# Side-chain swaps in a minibinder for an FHA domain

Our target is an FHA domain-containing protein from a Verrucomicrobiae bacterium.

Target sequence: MALLIYKDTGGRYFDFIVPSKPFTIGRSTMADVSIPDDERMSRVHCEIRREGGHYYIRDLDSKNGTWVNQERIKKSQIKFGDKIKVGHTILAFDS

Starting minibinder: MSLEEVIRKVFRETGQRYELRKEGDTYVVRAPLFIRYVRWNPEDPDSLVASFERPGNLTPEQRELRIRLRDFIVRRIVEELGANYDLD

Backbone model:
Amino acid sequence: MALLIYKDTGGRYFDFIVPSKPFTIGRSTMADVSIPDDERMSRVHCEIRREGGHYYIRDLDSKNGTWVNQERIKKSQIKFGDKIKVGHTILAFDS
Amino acid sequence: MSLEEVIRKVFRETGQRYELRKEGDTYVVRAPLFIRYVRWNPEDPDSLVASFERPGNLTPEQRELRIRLRDFIVRRIVEELGANYDLD
């Protein structure tokens, strides 16, 4: 079972259960992973999807970029153990 | 069975006390080991998303129990709804 594990700006920990469908991360309440208090995160910041048994992350023209293991990306494959940074938030991609 | 009925059924199976509220399209469940957020549109069976807030100050034993309960709850809800999740 794939998870995104992250701490919001208030220090609360969350386990987001990764669906098989594409999903979004952003500051907007309409994003699937929503972190409204992260002022450096774009409203709809990035998208994660599963294709062919692999996970991919895509930056959605965010203001401050999407970072995987400290490297800025536009689109990248991700693997369990990778760290994703958007705004101030770090999300661990884990199983 | 409706999402609310599934949530109540599955949480009852855990034996935990819980409170359930609907906030718009989101079900919020408060329970001692976590707060759960579930969104689902019945006209889109793939719309299910779930996240679990971890309470602070859990002992190592409570953290392990939380993980087992989380995984049980997710699996049971996905099974009851036929939702499109890869749980392996």

Every structure here is computed, and every verdict on binding comes from a prediction about the interface, not a measurement.

1. We begin with Arg39Asn+Arg54Trp. The binder's Arg39 bonds to the target's Ala31 backbone and forms a salt bridge with its Asp32; Arg54 packs against the target's Tyr13 and pairs with it, backbone to backbone. Introduce these swaps and what you get is no real shift in predicted binding. Asn39 loses touch, while Trp54 keeps the Tyr13 contacts and adds packing and a hydrogen bond at the target's Asp15. Gain may offset loss. The starting sequence remains our working design.

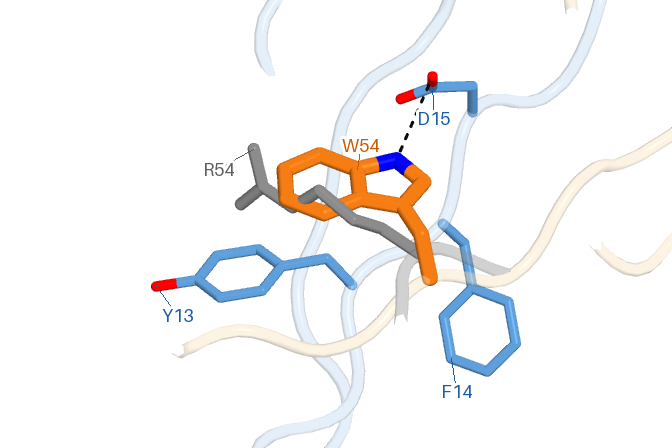
Arg54Trp beside the target's Tyr13, Phe14 and Asp15, with the old side chain gray, the new one orange and target residues blue. Throughout, dashed lines are the polar contacts of just the one model drawn; a bond that most other predictions lack is treated as absent in the text.

2. Next is Glu53Asp+Arg70Gly. On the binder's fourth strand, Glu53 rests against the target's Arg12 and Phe14. From its second helix, Arg70 touches the target's Leu3 and Ile17 and forms a salt bridge with Asp15. The pair appears severely detrimental to predicted binding, and no reliable complex emerges. Glycine removes both charge and packing and tends to destabilize helices, so it is the likelier culprit.

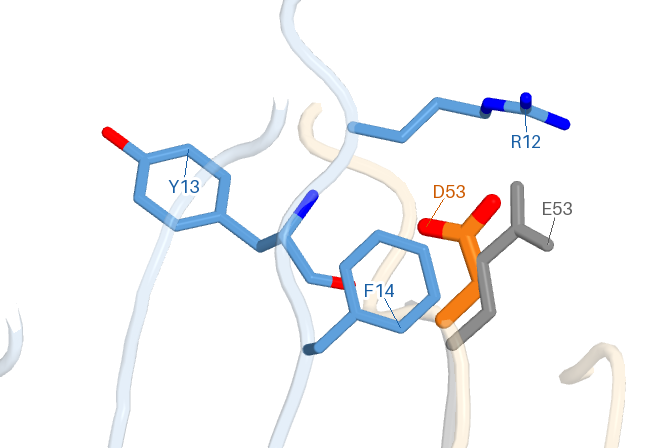
Glu53Asp near the target's Arg12, Tyr13 and Phe14.

3. Consider Ala50Lys+Asp86Glu. The binder's Ala50 pairs with the target's Ile17 backbone. In the binder's tail, Asp86 bonds through its backbone to the target's Ser20 and makes a salt bridge with the target's Arg50. This mutant should, by prediction, bind far less tightly than the working design. Its placement is uncertain, so we can only guess: lysine's charge may sit poorly beside Ile17, or glutamate may displace the tail.

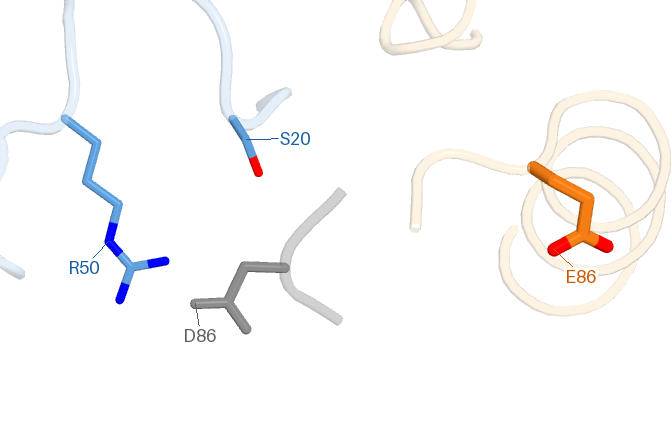
Asp86Glu, overlaid on the working design's pose, with the target's Ser20 and Arg50.

4. Now Ala50Ile+Glu53Asp, replacing the binder alanine opposite the target's Ile17 and the glutamate against its Arg12 and Phe14. Introduce these and the prediction is an improvement in binding. Ile50 keeps the backbone pairing and adds hydrophobic packing on Ile17, while Asp53 forms a salt bridge with Arg12. The binder's Tyr37 also engages Arg12. Either swap could be responsible, and tolerance of Asp53 here casts further suspicion on the earlier Gly70. This becomes the working design.

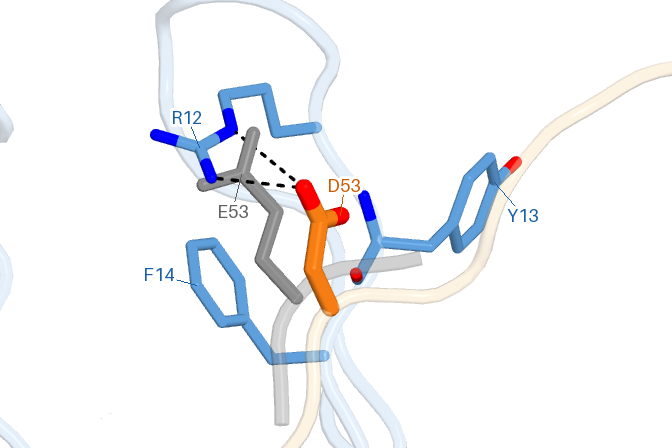
Glu53Asp with the target's Arg12, Tyr13 and Phe14.

5. Take Tyr37Arg+Asp53Glu. Both binder residues engage the target's Arg12, and Tyr37, on the third strand, also touches its Phe14. The combination appears inconsequential for predicted binding. Arg37 finds no lasting partner, and Glu53 returns to lying against Arg12 and Phe14. Perhaps glutamate covers for the missing ring, or those tyrosine contacts matter little. We keep the working design.

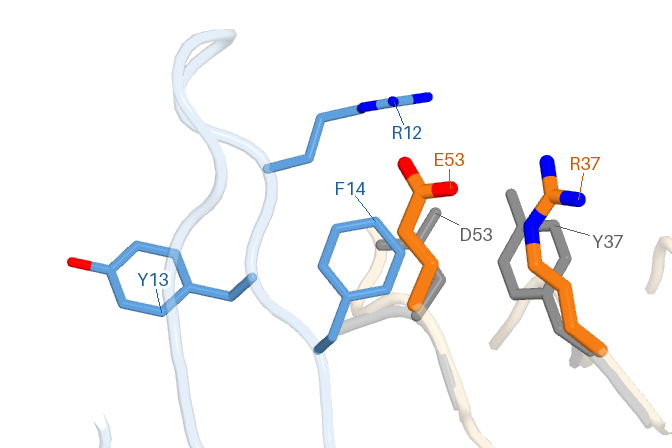
Tyr37Arg+Asp53Glu beside the target's Arg12, Tyr13 and Phe14.

6. Here is Arg70Lys+Tyr85Ile. The binder's Arg70 packs on the target's Leu3 and Asp15, pairing with the latter's charge; Tyr85, in the tail, spans the target's Ile17, Val18 and Pro19. We should expect much weaker binding than with the working design. Lys70 retains only the salt bridge, and Ile85 reaches only Pro19. Charge and hydrophobicity survive, so the lost coverage from broad, flat side chains probably matters.

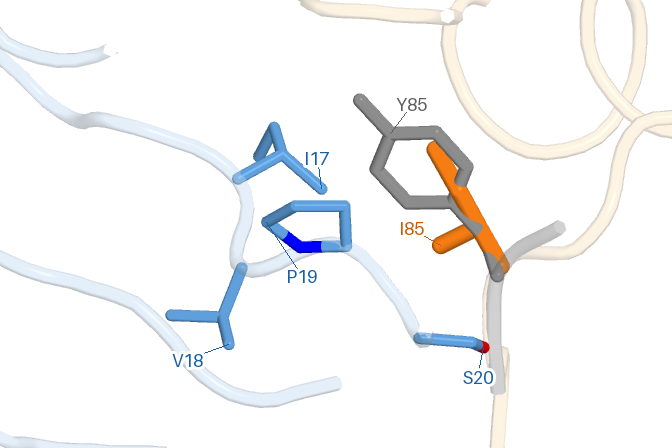
Tyr85Ile alongside the target's Ile17, Val18, Pro19 and Ser20.

7. Asp86Glu+Leu87Phe alters the binder's tail, where Asp86 holds the target's Ser20 and Arg50, and Leu87 leans on the target's Met1. Introduce both and you get a steep decline in predicted binding. Glu86 keeps Arg50 but loses the Ser20 bond, and Phe87 lets go of Met1. Neighboring tail residues gain polar contacts, suggesting that the larger side chains push the tail into a less favorable arrangement.

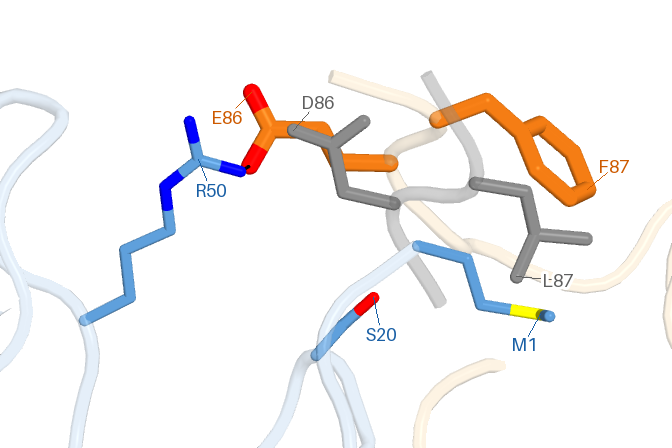
Asp86Glu+Leu87Phe with the target's Met1, Ser20 and Arg50.

8. We turn to Arg54Lys+Leu87Asn. In the working design, Arg54 lies against the target's Ile5, Tyr13 and Asp15, with a salt bridge to Asp15, while Leu87 touches the target's Met1. These swaps appear highly detrimental in the prediction, which cannot settle on a bound arrangement. Lysine lacks the flat surface that arginine and tryptophan share, and asparagine is a poor hydrophobic partner for methionine. Either could explain it.

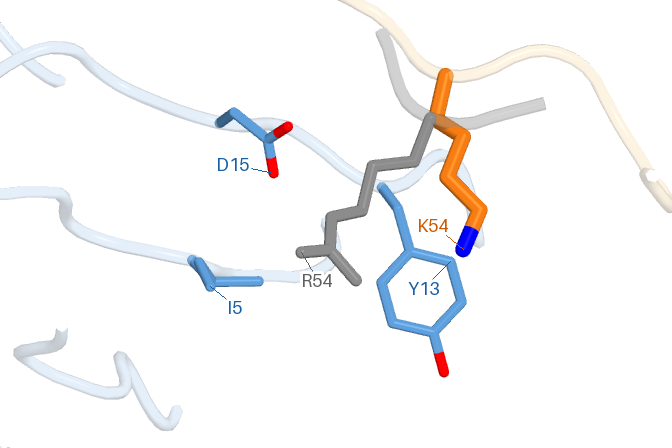
Arg54Lys near the target's Ile5, Tyr13 and Asp15.

9. In Asp44Ala+Arg66Lys, we replace a binder loop residue that grazes the target's Lys21 and a helix residue that forms a salt bridge with its Asp15. The mutant should bind less tightly than the working design, the model says. Ala44 makes no steady contact, and Lys66 only brushes Asp15. The weakened hold on Asp15 seems the likelier cause: a positive charge does not guarantee that a side chain will engage.

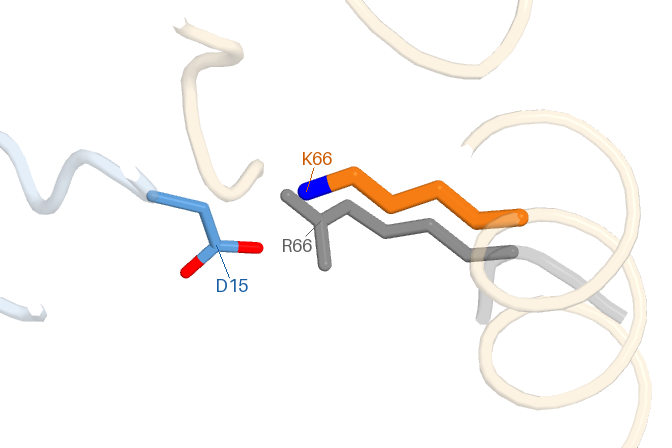
Arg66Lys and the target's Asp15.

10. Now Phe52Tyr+Leu87Met. The binder's Phe52 pairs with the target's Asp15 backbone and packs on its Ile17; Leu87 meets its Met1. Introduce these and computed binding falls sharply. Tyr52 keeps its predecessor's contacts and adds a hydrogen bond to Asp15, but Met87 leaves Met1. That loss may outweigh the new bond, or the hydroxyl may crowd the arginines around Asp15.

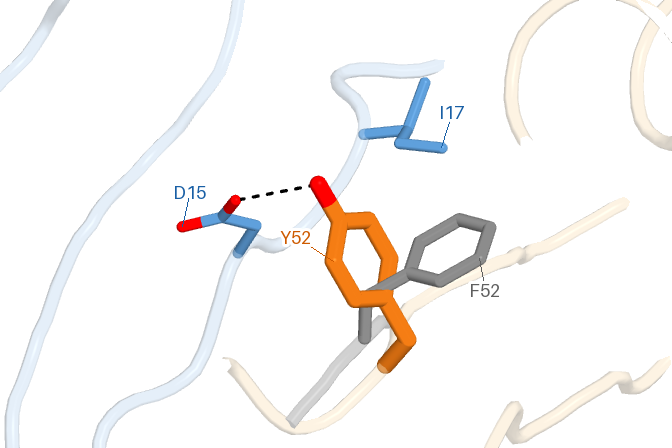
Phe52Tyr beside the target's Asp15 and Ile17.

11. Arg54Asp+Val74Lys changes the binder arginine lying across the target's Ile5, Tyr13 and Asp15, and a helix valine that touches the target's Met1 and Ile17. This appears strongly detrimental to modelled binding, with no trustworthy docking. Both swaps plausibly hurt: one puts a negative charge near Asp15, the other a positive charge against a hydrophobic patch.

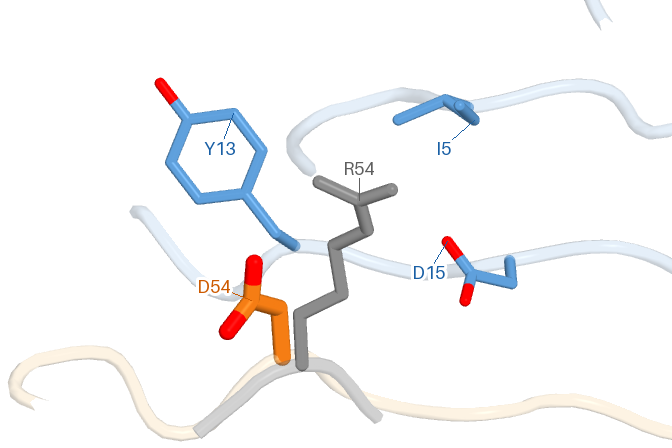
Arg54Asp, overlaid on the working design's pose, with the target's Ile5, Tyr13 and Asp15.

12. Next comes Ile35Val+Arg70Leu+Asn84Ser. The binder's Ile35 skims the target's Arg12, Arg70 engages its Leu3 and Asp15, and Asn84 pairs with its Ser20 backbone. This mutant should be a far weaker binder than the working design, going by the prediction. Ser84 preserves the pairing and adds a bond to Ser20, but Val35 and Leu70 make no lasting contact. Losing Arg70's reach and charge is probably the main cost.

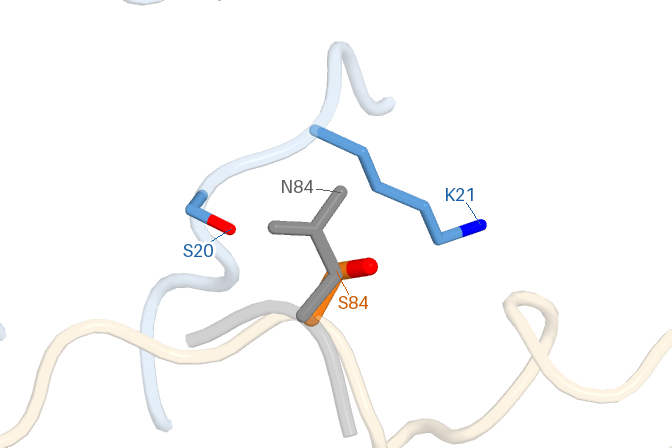
Asn84Ser with the target's Ser20 and Lys21.

13. Consider Asp46Tyr+Ile50Asn+Arg54Lys. The binder's Asp46 contacts the target's Lys21 from a loop, Ile50 pairs and packs with its Ile17, and Arg54 covers its Ile5, Tyr13 and Asp15. Introduce all three and you get a large predicted decline, with the binder's position unresolved. Lys54 has now featured in two such mutants, which makes it suspect, though removing an acid near Lys21 or shrinking Ile17's partner could contribute.

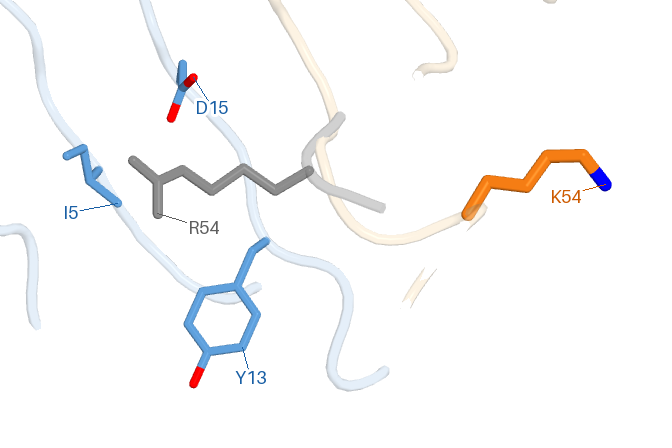
Arg54Lys, overlaid on the working design's pose, with the target's Ile5, Tyr13 and Asp15.

14. Arg54Ile+Arg70Tyr replaces two binder arginines that form salt bridges with the target's Asp15, one from the strand and one from the helix. The pair appears very damaging to predicted binding, and the model finds no convincing complex. Neither replacement is charged, so the likely problem is that Asp15 loses much of its positive surroundings at once.

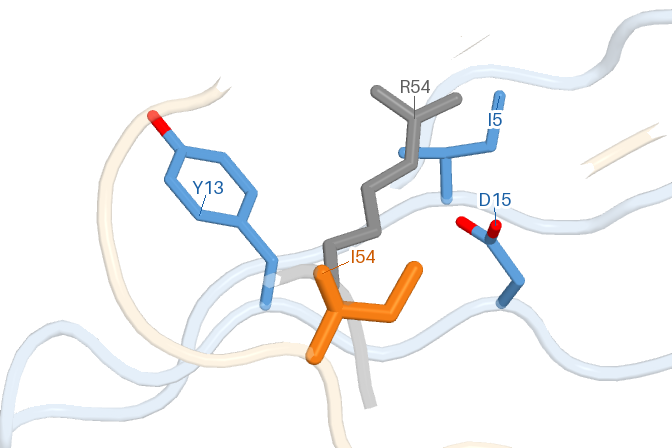
Arg54Ile near the target's Ile5, Tyr13 and Asp15.

15. Take Tyr37Ile+Phe52Trp+Arg70Asn. The binder's Tyr37 touches the target's Arg12 and Phe14, Phe52 its Asp15 and Ile17, and Arg70 its Leu3 and Asp15. We should expect this mutant to bind far less tightly than the working design. Trp52 adds packing and a hydrogen bond at Asp15, while Ile37 and Asn70 disengage. Tyr37 seemed dispensable earlier, so suspicion falls on the missing arginine or the bulkier ring.

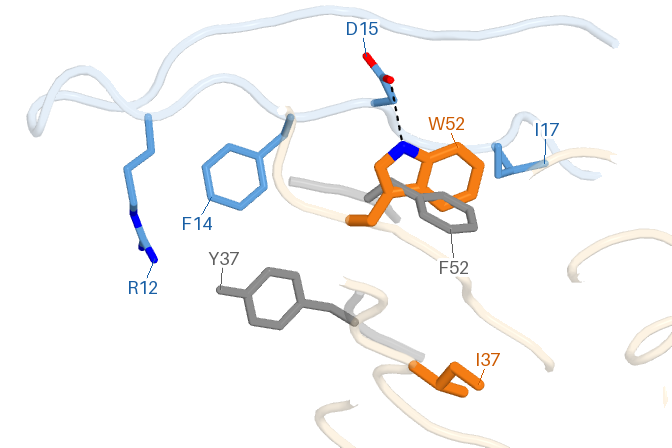
Tyr37Ile+Phe52Trp with the target's Arg12, Phe14, Asp15 and Ile17.

16. Now Arg17Pro+Arg66Tyr. The binder's Arg17 sits in a loop without steady target contact, and Arg66 has its salt bridge to the target's Asp15. Introduce these and what you get is improved predicted binding. Tyr66 both hydrogen-bonds to Asp15 and packs against it, which may serve better than charge alone while Arg54 and Arg70 remain. Pro17 stays off the interface but could stiffen its loop. The binder's Tyr37 loses its contacts, again looking dispensable. We adopt this as the working design.

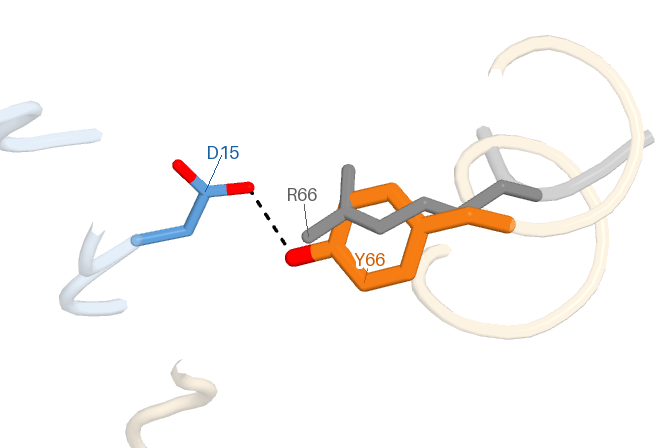
Arg66Tyr and the target's Asp15.

17. In Arg36Lys+Asp53Glu, the binder's Arg36 has no regular target partner, whereas Asp53 now packs on the target's Arg12 and Phe14 and forms a salt bridge with Arg12. The pair appears beneficial to computed binding. Lys36 stays clear of the target and Glu53 keeps the same partners, so the contacts do not explain the gain. Both swaps go into the working design.

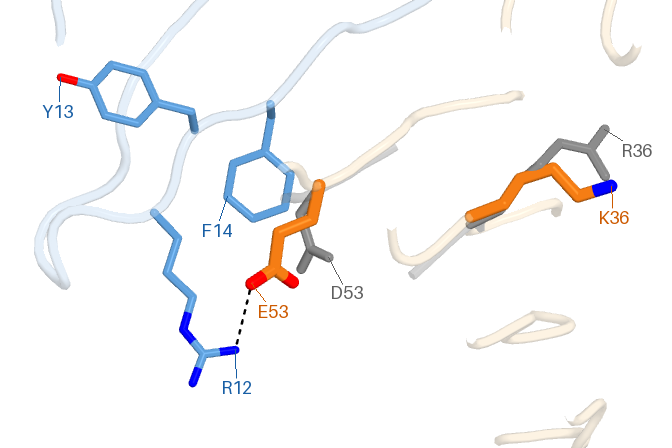
Arg36Lys+Asp53Glu, shown with the target's Arg12, Tyr13 and Phe14.

18. Here is Leu3Phe+Phe11Met+Ile50Gln. Leu3 and Phe11 lie in the binder's first helix, off the interface, and Ile50 pairs and packs with the target's Ile17. The mutant should, in the model, bind more tightly than the working design. Gln50 keeps both interactions, presumably packing through its methylene groups, and the binder's Asp88 gains a backbone bond to the target's Met1. The helix swaps still touch nothing on the target but might adjust the fold; we cannot apportion credit. This is the new working design.

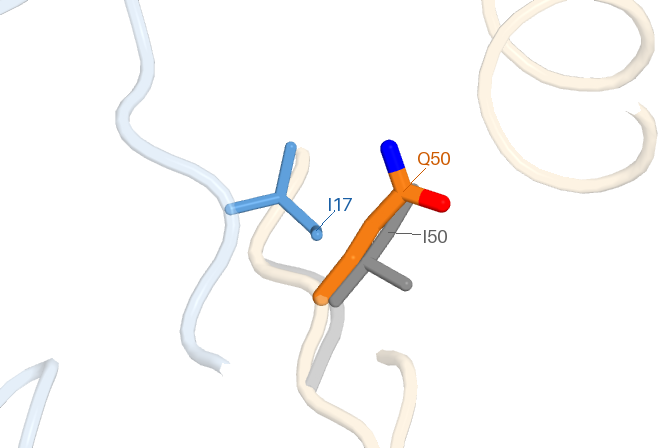
Ile50Gln beside the target's Ile17.

19. We come to Val49Lys+Phe52Trp. The binder's Val49 rests on the target's Phe16, while Phe52 pairs with its Asp15 and packs on its Ile17. Introduce these and you get a large drop in predicted binding. Lys49 abandons Phe16 for a salt bridge with the target's Asp32, Trp52 keeps the same partners, and the binder's Asn84 loses its pairing with the target's Ser20. An exposed salt bridge may be poor compensation for hydrophobic packing, or tryptophan may be too bulky. The working design stands.

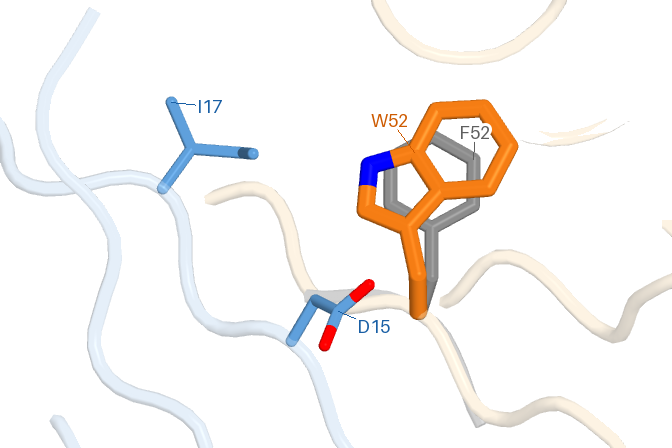
Phe52Trp with the target's Asp15 and Ile17.

The best design overall is mutant 18, predicted to bind far better than the start and with a confidently modelled interface. It carries Leu3Phe+Phe11Met+Arg17Pro+Arg36Lys+Ala50Gln+Arg66Tyr, with position 53 back at glutamate.

Final sequence: MSFEEVIRKVMRETGQPYELRKEGDTYVVRAPLFIKYVRWNPEDPDSLVQSFERPGNLTPEQRELYIRLRDFIVRRIVEELGANYDLD

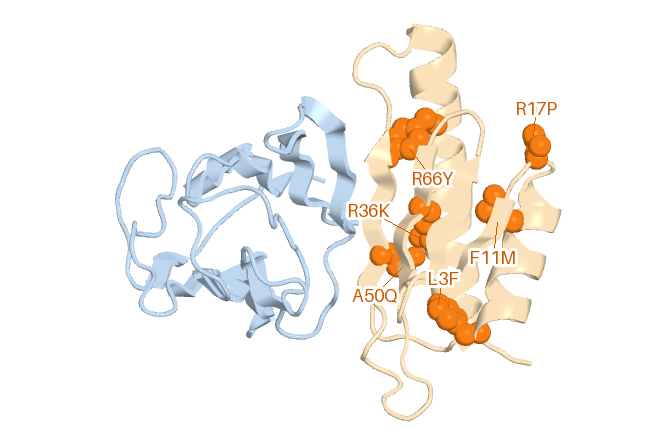
The whole final complex, with the target pale blue, the binder pale orange and side chains that differ from the start as orange spheres.

So what does this target want? The predictions favor a binder strand that pairs, through positions 54, 52 and 50, with the backbone of the target's Tyr13, Asp15 and Ile17. Around the target's Asp15, they favor arginine at binder positions 54 and 70 and tyrosine at 66. Tryptophan looks tolerable at 54, but every mutant replacing Arg70 fares far worse. Opposite the target's Arg12, either acid serves at binder position 53.

The predictions also favor covering the target's hydrophobic residues: the binder's Val49 on Phe16, its Phe52, Val74 and Tyr85 around Ile17, and its Leu87 on Met1. Binder position 50 does well with isoleucine or glutamine, both able to pack on Ile17. In the tail, the binder's Asp86 suits the target's Ser20 and Arg50, while the binder's positions 37 and 39 seem more forgiving.

Swaps always come in groups here, so individual blame is an inference. With that caution, the predictions argue against lysine in place of the arginines around the target's Asp15, charges at binder positions 49, 50 or 74, larger rings at 52, and changes to the tail's Tyr85, Asp86 and Leu87.